Engineer: The target is an acyl-CoA thioesterase-like N-terminal HotDog domain-containing protein from Alphaproteobacteria. How does a nanobody satisfy a site that mixes greasy helix side chains, a strand's polar backbone and charges of both signs?

The target sequence is MVPYARLLDLSFDQSQGEARLLMPFAERLVGAPGRLHGGAIAGLLEIAGVAAVVRAMPEDEKLPRLRPVTVTVDYLRAGQTIDTYAAAEVTRLGRRVINVVSRAWQADRARPIASAHLNFLVDWPEG

The starting nanobody is QVQLQESGGGLVQPGGSLRLSCAASGFSLFKYNLSWVRQAPGEGREWVSTISLLDLGTYYADSVEGRFTIARDNVKNTLYLLMDSLKSDDTAVYYCARALNSSRRGEYDYWGQGTQVTVSS

Folding the sequences together gives this model.
């Protein structure tokens, strides 16, 4: 998970009230002329979901493993060749299964370019 | 209650190395952006390095890039700054801090009490 996230050069910002990821634009993210690759957008959405789940966990020093079991992406608008943001919301926080919705946007938070529904299995560390 | 406690400072010769530690309690380091910030005598605080949440990226001030390495151990809930090729200009009190953003430097909501690093010329 983390090595793939570093290929997207992601950063995290909670100074604006909403915890969000930033995927800065880079030419390697282009899929078609003037358009971001759908795979980069999907990767961003999944990582935003992981971040939301981890942040929703108790402030325990042991971190669980999260395994995505379902990822459904809706591409709503073509991604422009500019910076992209994502945020996610945990919709159900179970001990073993967690449901998440994530959204990606660019210039306008109210007009997402994509959204995803994510389900994670949680493997708690021994302890 | 959120706490950050630095350690590992000391006196070192120019060209030497030192590892600073920052033990965190009350929160999981992995979930937050963490920074090292230093303050030399009579000067303002200077951002040194940031590691983003989930280890998504690491960032360094130009004055330390290539010489310092930020890392964290999520099992021990401890942040590190590995300092190599130390110079007299690196003499400062080093603080760890929890940052509200990860890109370069930013706003911080919790600070440690600092650890002194002295590089004798």
């Amino acid at each position: 998970m983390v090595p793939y996230a570093r290929l997207l050069d992601l950063s995290f910002d909670q100074s604006q009230g909403e915890a969000r990821l930033l995927m800065p634009f880079a030419e390697r993210l282009v899929g078609a002329p003037g358009r971001l690759h759908g795979g980069a957008i999907a990767g961003l959405l999944e990582i935003a979901g992981v971040a939301a789940v981890v942040r929703a966990m108790p402030e325990d020093e042991k971190l669980p493993r999260l395994r995505p079991v379902t990822v459904t992406v809706d591409y709503l608008r073509a991604g422009q060749t500019i910076d992209t943001y994502a945020a996610a919301e945990v919709t159900r926080l179970g001990r073993r299964v967690i449901n998440v919705v994530s959204r990606a946007w660019q210039a306008d938070r109210a007009r997402p370019i994509a959204s995803a529904h994510l389900n994670f299995l949680v493997d708690w560390p021994e302890g | 209650q959120v706490q950050l406690q630095e350690s590992g400072g000391g006196l070192v010769q120019p060209g030497g190395s030192l590892r600073l530690s920052c033990a965190a309690s009350g929160f999981s380091l992995f979930k937050y952006n963490l920074s090292w910030v230093r303050q030399a005598p009579g000067e303002g605080r200077e951002w040194v390095s940031t590691i983003s949440l989930l280890d998504l990226g690491t960032y360094y001030a130009d004055s330390v890039e290539g010489r310092f390495t930020i890392a964290r151990d999520n099992v021990k809930n401890t942040l590190y700054l590995l300092m190599d090729s130390l110079k007299s200009d690196d003499t400062a009190v080093y603080y760890c801090a929890r940052a509200l953003n990860s890109s370069r430097r930013g706003e911080y909501d919790y600070w440690g009490q600092g650890t002194q690093v002295t590089v004798s010329s």

Analyst: The structures and binding effects here all come from prediction, not laboratory measurement. Numbering runs sequentially along each chain, without an antibody scheme.

Initially, the binder's CDR1 meets target Val54, Glu59 and Leu63, and its CDR2 leucines cover a patch around target Phe12 and Ala51. CDR3 pairs its backbone with that of target Phe12 and Gln14.

Engineer: What happens with serine in place of Asn101, threonine in place of Ser102 and glutamate in place of Arg104, all in the binder's CDR3?

Analyst: Predicted binding is about the same, so the starting design remains the incumbent. Ser101 rests against target Asp13, while Thr102 trades hydrogen bonds to target Phe12 for packing against neighbouring Ser11. Position 104 makes no lasting contact either way.

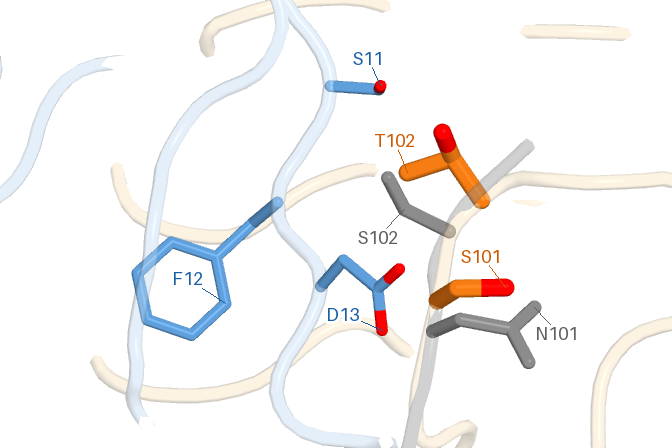
Threonine in place of Ser102 and serine in place of Asn101 near target Ser11, Phe12 and Asp13, with old side chains gray, new ones orange and target residues blue. Throughout, dashed lines are the polar contacts of just the one model drawn; the text goes by what most predictions agree on, which may be fewer bonds.

Engineer: And arginine in place of Phe27, isoleucine in place of Leu54 and tyrosine in place of Asn101?

Analyst: This mutant is expected to be a weaker binder. The incumbent's Leu54 lies against target Ala51 and Val54, while the other two positions only graze the target. The mutant cannot be placed reliably, leaving the cause open.

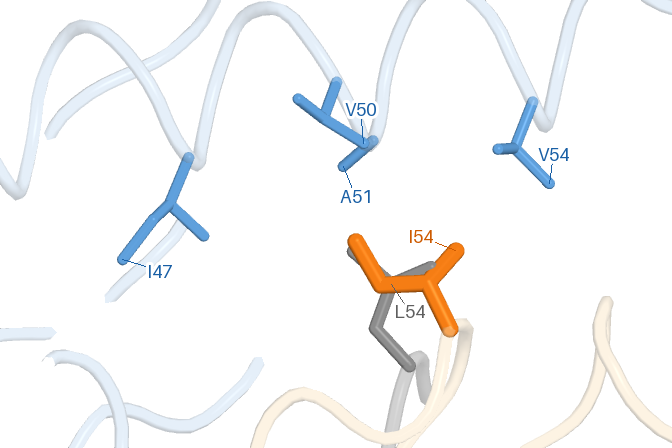
Isoleucine in place of Leu54, near target Ala51 and Val54.

Engineer: What about tryptophan in place of Phe30, proline in place of Tyr32 and threonine in place of Ser102?

Analyst: Predicted binding is far weaker, with no dependable arrangement of the complex. In the incumbent, Phe30 touches target Val54 and Leu63, and Tyr32 hydrogen-bonds to target Glu59. Proline cannot offer that bond and may distort CDR1, but its effect is not isolated.

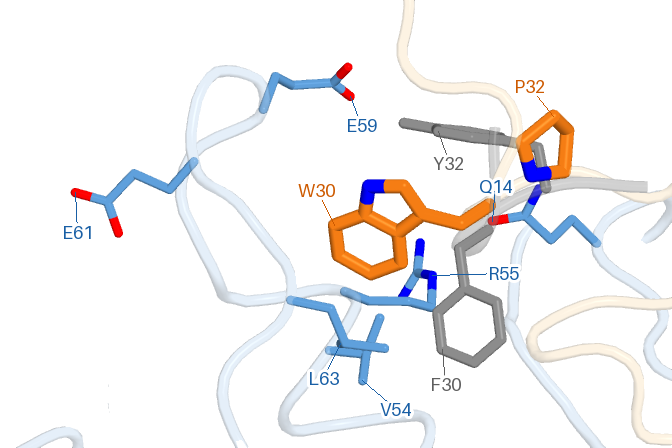
Tryptophan in place of Phe30 and proline in place of Tyr32, near target Val54, Glu59 and Leu63.

Engineer: Arginine in place of Ser52, lysine in place of Asn101 and threonine in place of Glu107?

Analyst: Together they are predicted to destabilize the complex greatly. The original residues only brush the target, around Leu10, Asp13 and Ser15 respectively. Long cationic side chains might crowd the strand, though the mutant's position is too uncertain to tell.

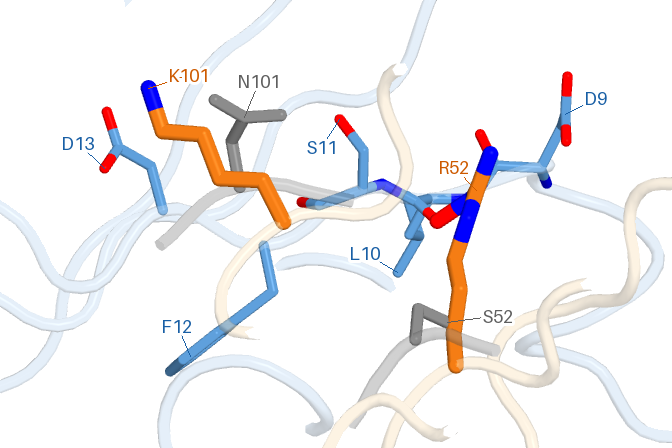
Arginine in place of Ser52 and lysine in place of Asn101, near target Leu10, Phe12 and Asp13.

Engineer: How does leucine in place of Ser102 fare alone?

Analyst: Predicted binding is much weaker. Ser102 hydrogen-bonds to the backbone of target Phe12, and the mutant finds no clear binding position. A bulky, nonpolar side chain probably fits poorly against that strand.

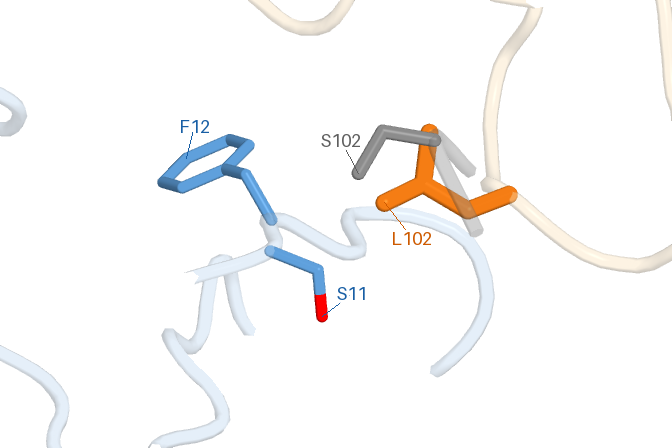
Leucine in place of Ser102, beside target Ser11 and Phe12.

Engineer: And asparagine in place of Leu100?

Analyst: That is expected to be a weaker binder, and its placement is uncertain. Leu100 pairs backbones with target Gln14 and leans on adjacent Ser15. Asparagine has the same backbone groups, so leucine's packing or influence on loop shape may matter.

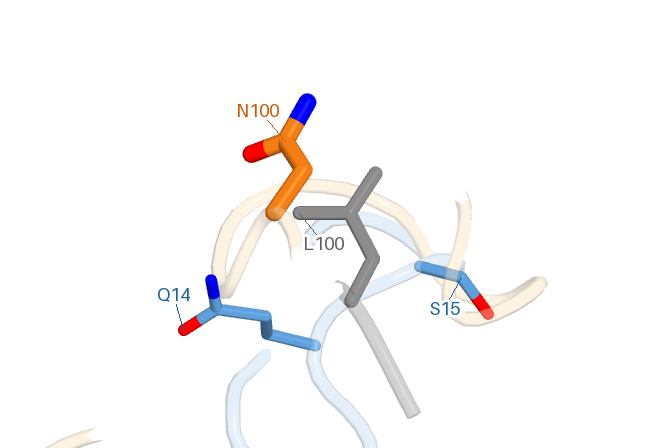
Asparagine in place of Leu100, overlaid on the incumbent's pose near target Gln14 and Ser15.

Engineer: In CDR2, what of glutamine in place of Leu53?

Analyst: It is predicted to destabilize the complex. Leu53 nestles against target Phe12 and Arg55, whereas the mutant has no settled pose. A polar amide plausibly suits the aromatic ring and arginine's hydrocarbon stem less well.

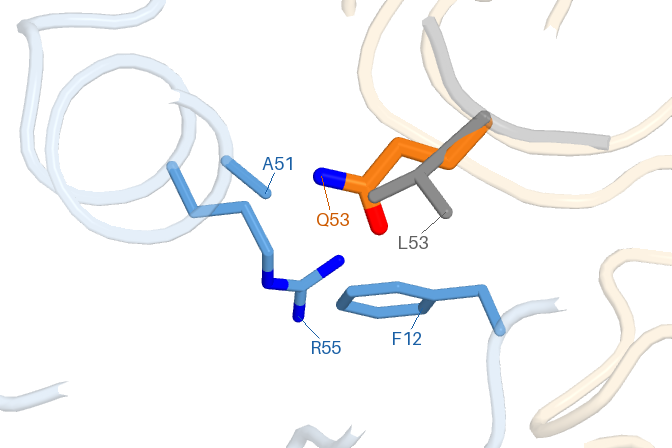
Glutamine in place of Leu53, near target Phe12, Ala51 and Arg55.

Engineer: What about tryptophan in place of Phe30, arginine in place of Gly57 and lysine in place of Arg104?

Analyst: Predicted binding is far stronger, and this mutant becomes the incumbent. Trp30 keeps the contacts with target Val54 and Leu63, reaches target Met57, Glu61, Lys62 and Pro64, and hydrogen-bonds to the Glu61 backbone. In CDR2, Gly57 hardly meets target Leu10. Arg57 bonds to that residue's backbone, lies against target Arg6 and forms a salt bridge with target Asp9. Lys104 has no stable contact, so the other two mutations are likelier contributors, though neither is isolated.

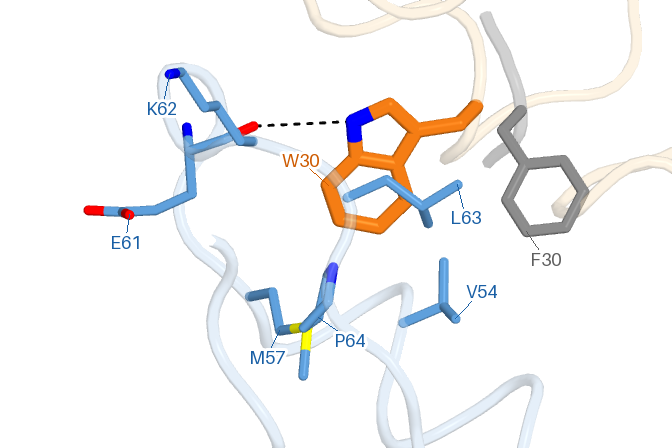
Tryptophan in place of Phe30, among target Val54, Met57, Glu61 and Leu63.

Engineer: On that background, glycine in place of Leu54?

Analyst: This is expected to be a much stronger binder, and it takes over as incumbent. Leu54 presses on target Val54, which glycine scarcely reaches. Binder Lys31 gains hydrogen bonds to the backbone of target Val54 and Arg55, and the backbone of binder Asn33 gains one to target Gln14. Trp30 loses its bond to target Glu61, and both Trp30 and Lys31 shed some packing. Removing bulk may let the loops settle into better polar contacts.

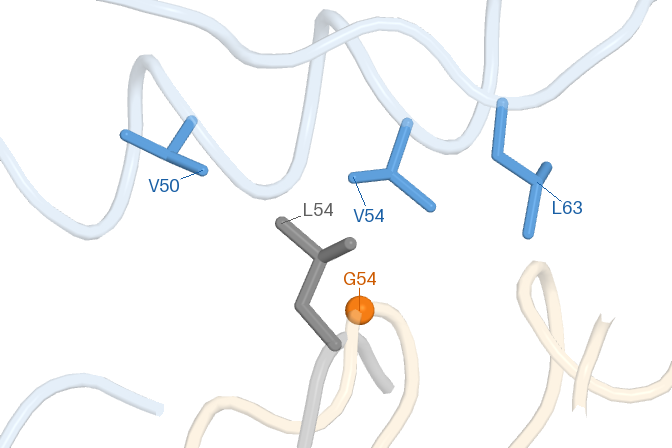
Glycine in place of Leu54, near target Val50, Val54 and Leu63.

Engineer: In CDR1, lysine in place of Phe27, methionine in place of Lys31 and leucine in place of Asn33?

Analyst: Predicted binding is far weaker, and no trustworthy pose emerges. Methionine lacks the amine that Lys31 offers the target's backbone at the helix end, and leucine lacks the amide of Asn33. Those losses are plausible causes, since Phe27 only skims target Glu59.

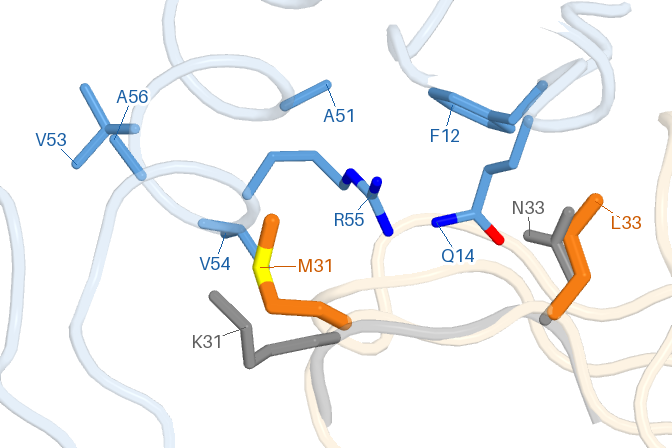
Methionine in place of Lys31 and leucine in place of Asn33, overlaid on the incumbent's pose near target Phe12, Gln14, Val54 and Arg55.

Engineer: And just glutamate in place of Asn33?

Analyst: It is predicted to destabilize the complex severely. Glu33 still hydrogen-bonds to target Gln14, but its backbone bond to that residue disappears, as does the bond to target Phe12's backbone. The site probably needs a donor, which a carboxylate cannot supply.

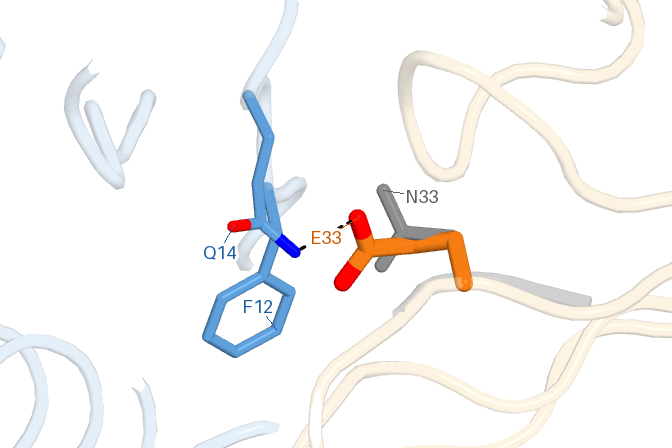
Glutamate in place of Asn33, beside target Phe12 and Gln14.

Engineer: How about arginine in place of Lys31, leucine in place of Ser102 and tyrosine in place of Arg105?

Analyst: A much weaker binder is expected. The pose shifts, with Leu102 pairing with the backbone of target Asp9 and Leu10 instead of Phe12. Arg31 still bonds around the helix end, and position 105 remains unengaged. Binder Ser28 and Asn33 lose hydrogen bonds, for which new packing apparently fails to compensate.

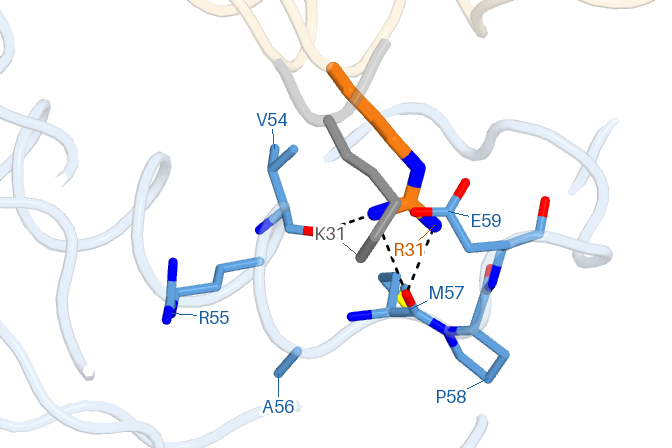
Arginine in place of Lys31, near target Val54, Met57, Pro58 and Glu59.

Engineer: Tyrosine in place of Trp30, aspartate in place of Asn33 and phenylalanine in place of Arg57?

Analyst: Predicted binding is far weaker. Tyr30 misses target Met57, and Asp33 loses the bonds to target Phe12 and Gln14. Phe57 finds hydrophobic partners, including target Leu21 and Ile47, but gives up the salt bridge to target Asp9. Any of these could contribute.

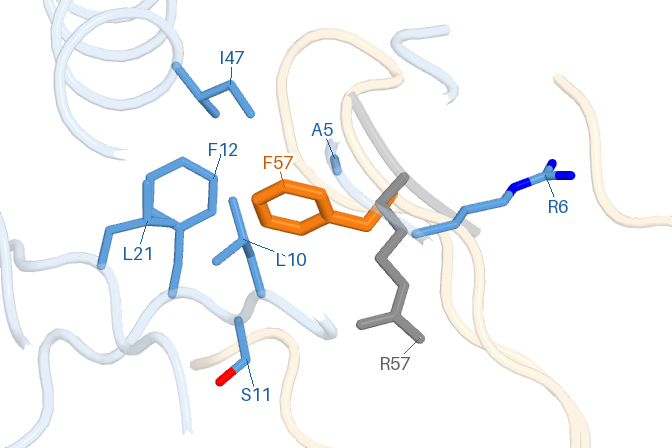
Phenylalanine in place of Arg57, near target Leu10, Phe12, Leu21 and Ile47.

Engineer: What of alanine in place of Ser28, phenylalanine in place of Arg57 and serine in place of Asn101?

Analyst: They are predicted to destabilize the complex greatly. Ala28 keeps its backbone bond to target Glu59, while Ser101 loosens from target Asp13. Phe57 again swaps polar bonds for packing, and binder framework residue Glu65 loses its salt bridge with target Arg6.

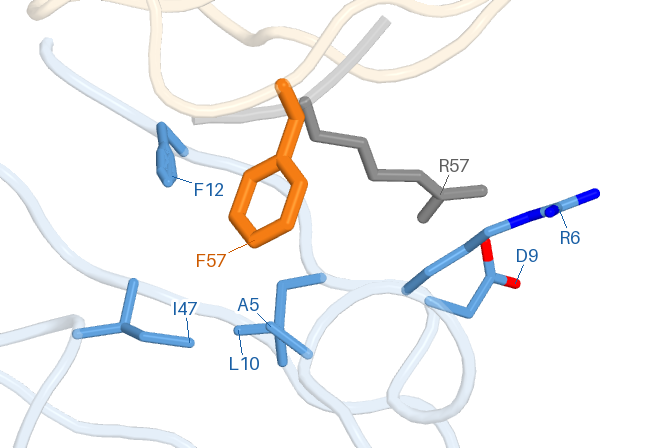
Phenylalanine in place of Arg57, near target Arg6, Asp9 and Phe12.

Engineer: And tyrosine in place of Trp30, phenylalanine in place of Arg57 and threonine in place of Ser102?

Analyst: This mutant is expected to be a far weaker binder. Thr102 preserves the bonds to target Phe12, but Tyr30 and Phe57 lose target Met57 and Asp9 respectively. Every mutant carrying Phe57 fares badly, suggesting that arginine's polar contacts matter, although that mutation never appears alone.

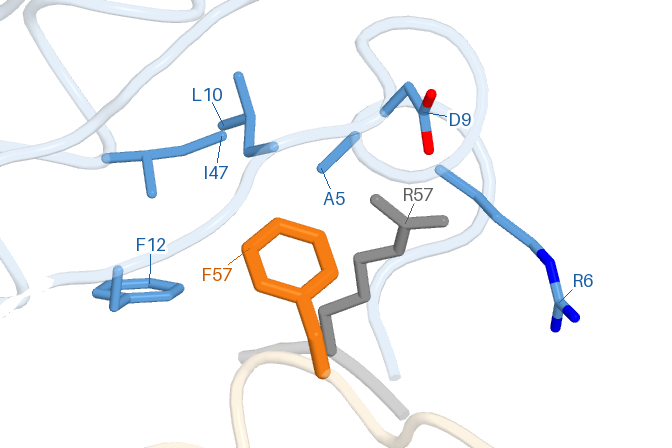
Phenylalanine in place of Arg57, near target Ala5, Asp9, Leu10 and Ile47.

Engineer: Which design is best overall?

Analyst: The incumbent carrying Trp30, Gly54, Arg57 and Lys104. Its predicted binding is far stronger than the starting design's, and its interface is modelled with confidence.

Its sequence is QVQLQESGGGLVQPGGSLRLSCAASGFSLWKYNLSWVRQAPGEGREWVSTISLGDLRTYYADSVEGRFTIARDNVKNTLYLLMDSLKSDDTAVYYCARALNSSKRGEYDYWGQGTQVTVSS

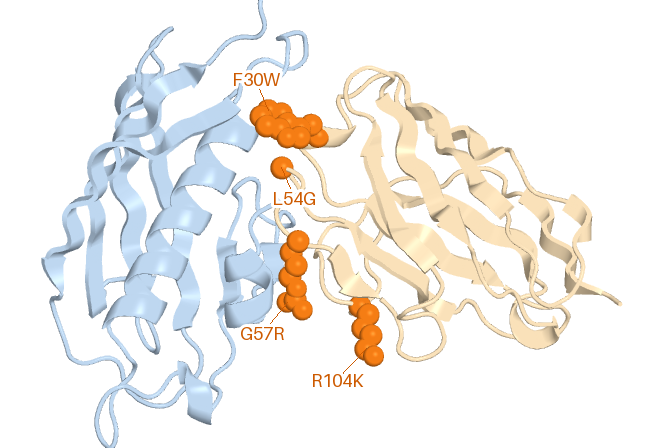
The whole final complex, with the target pale blue, the binder pale orange and side chains that differ from the start as orange spheres.

Engineer: So what does this target want from a binder?

Analyst: The predictions favor hydrophobic packing surrounded by hydrogen bonds to the target's backbone. Single mutations support binder leucines at 53 and 100, glycine at 54, a hydrogen-donating amide at 33 and a small polar residue at 102. Combined mutations suggest, less firmly, tryptophan at 30 against target Val54, Met57 and Leu63, lysine at 31 at the helix end, and arginine at 57 facing target Asp9.

They disfavor acidic residues at 33, polar amides at 53 or 100, leucine's bulk at 54 or 102 and, probably, trading the salt bridge at 57 for aromatic packing.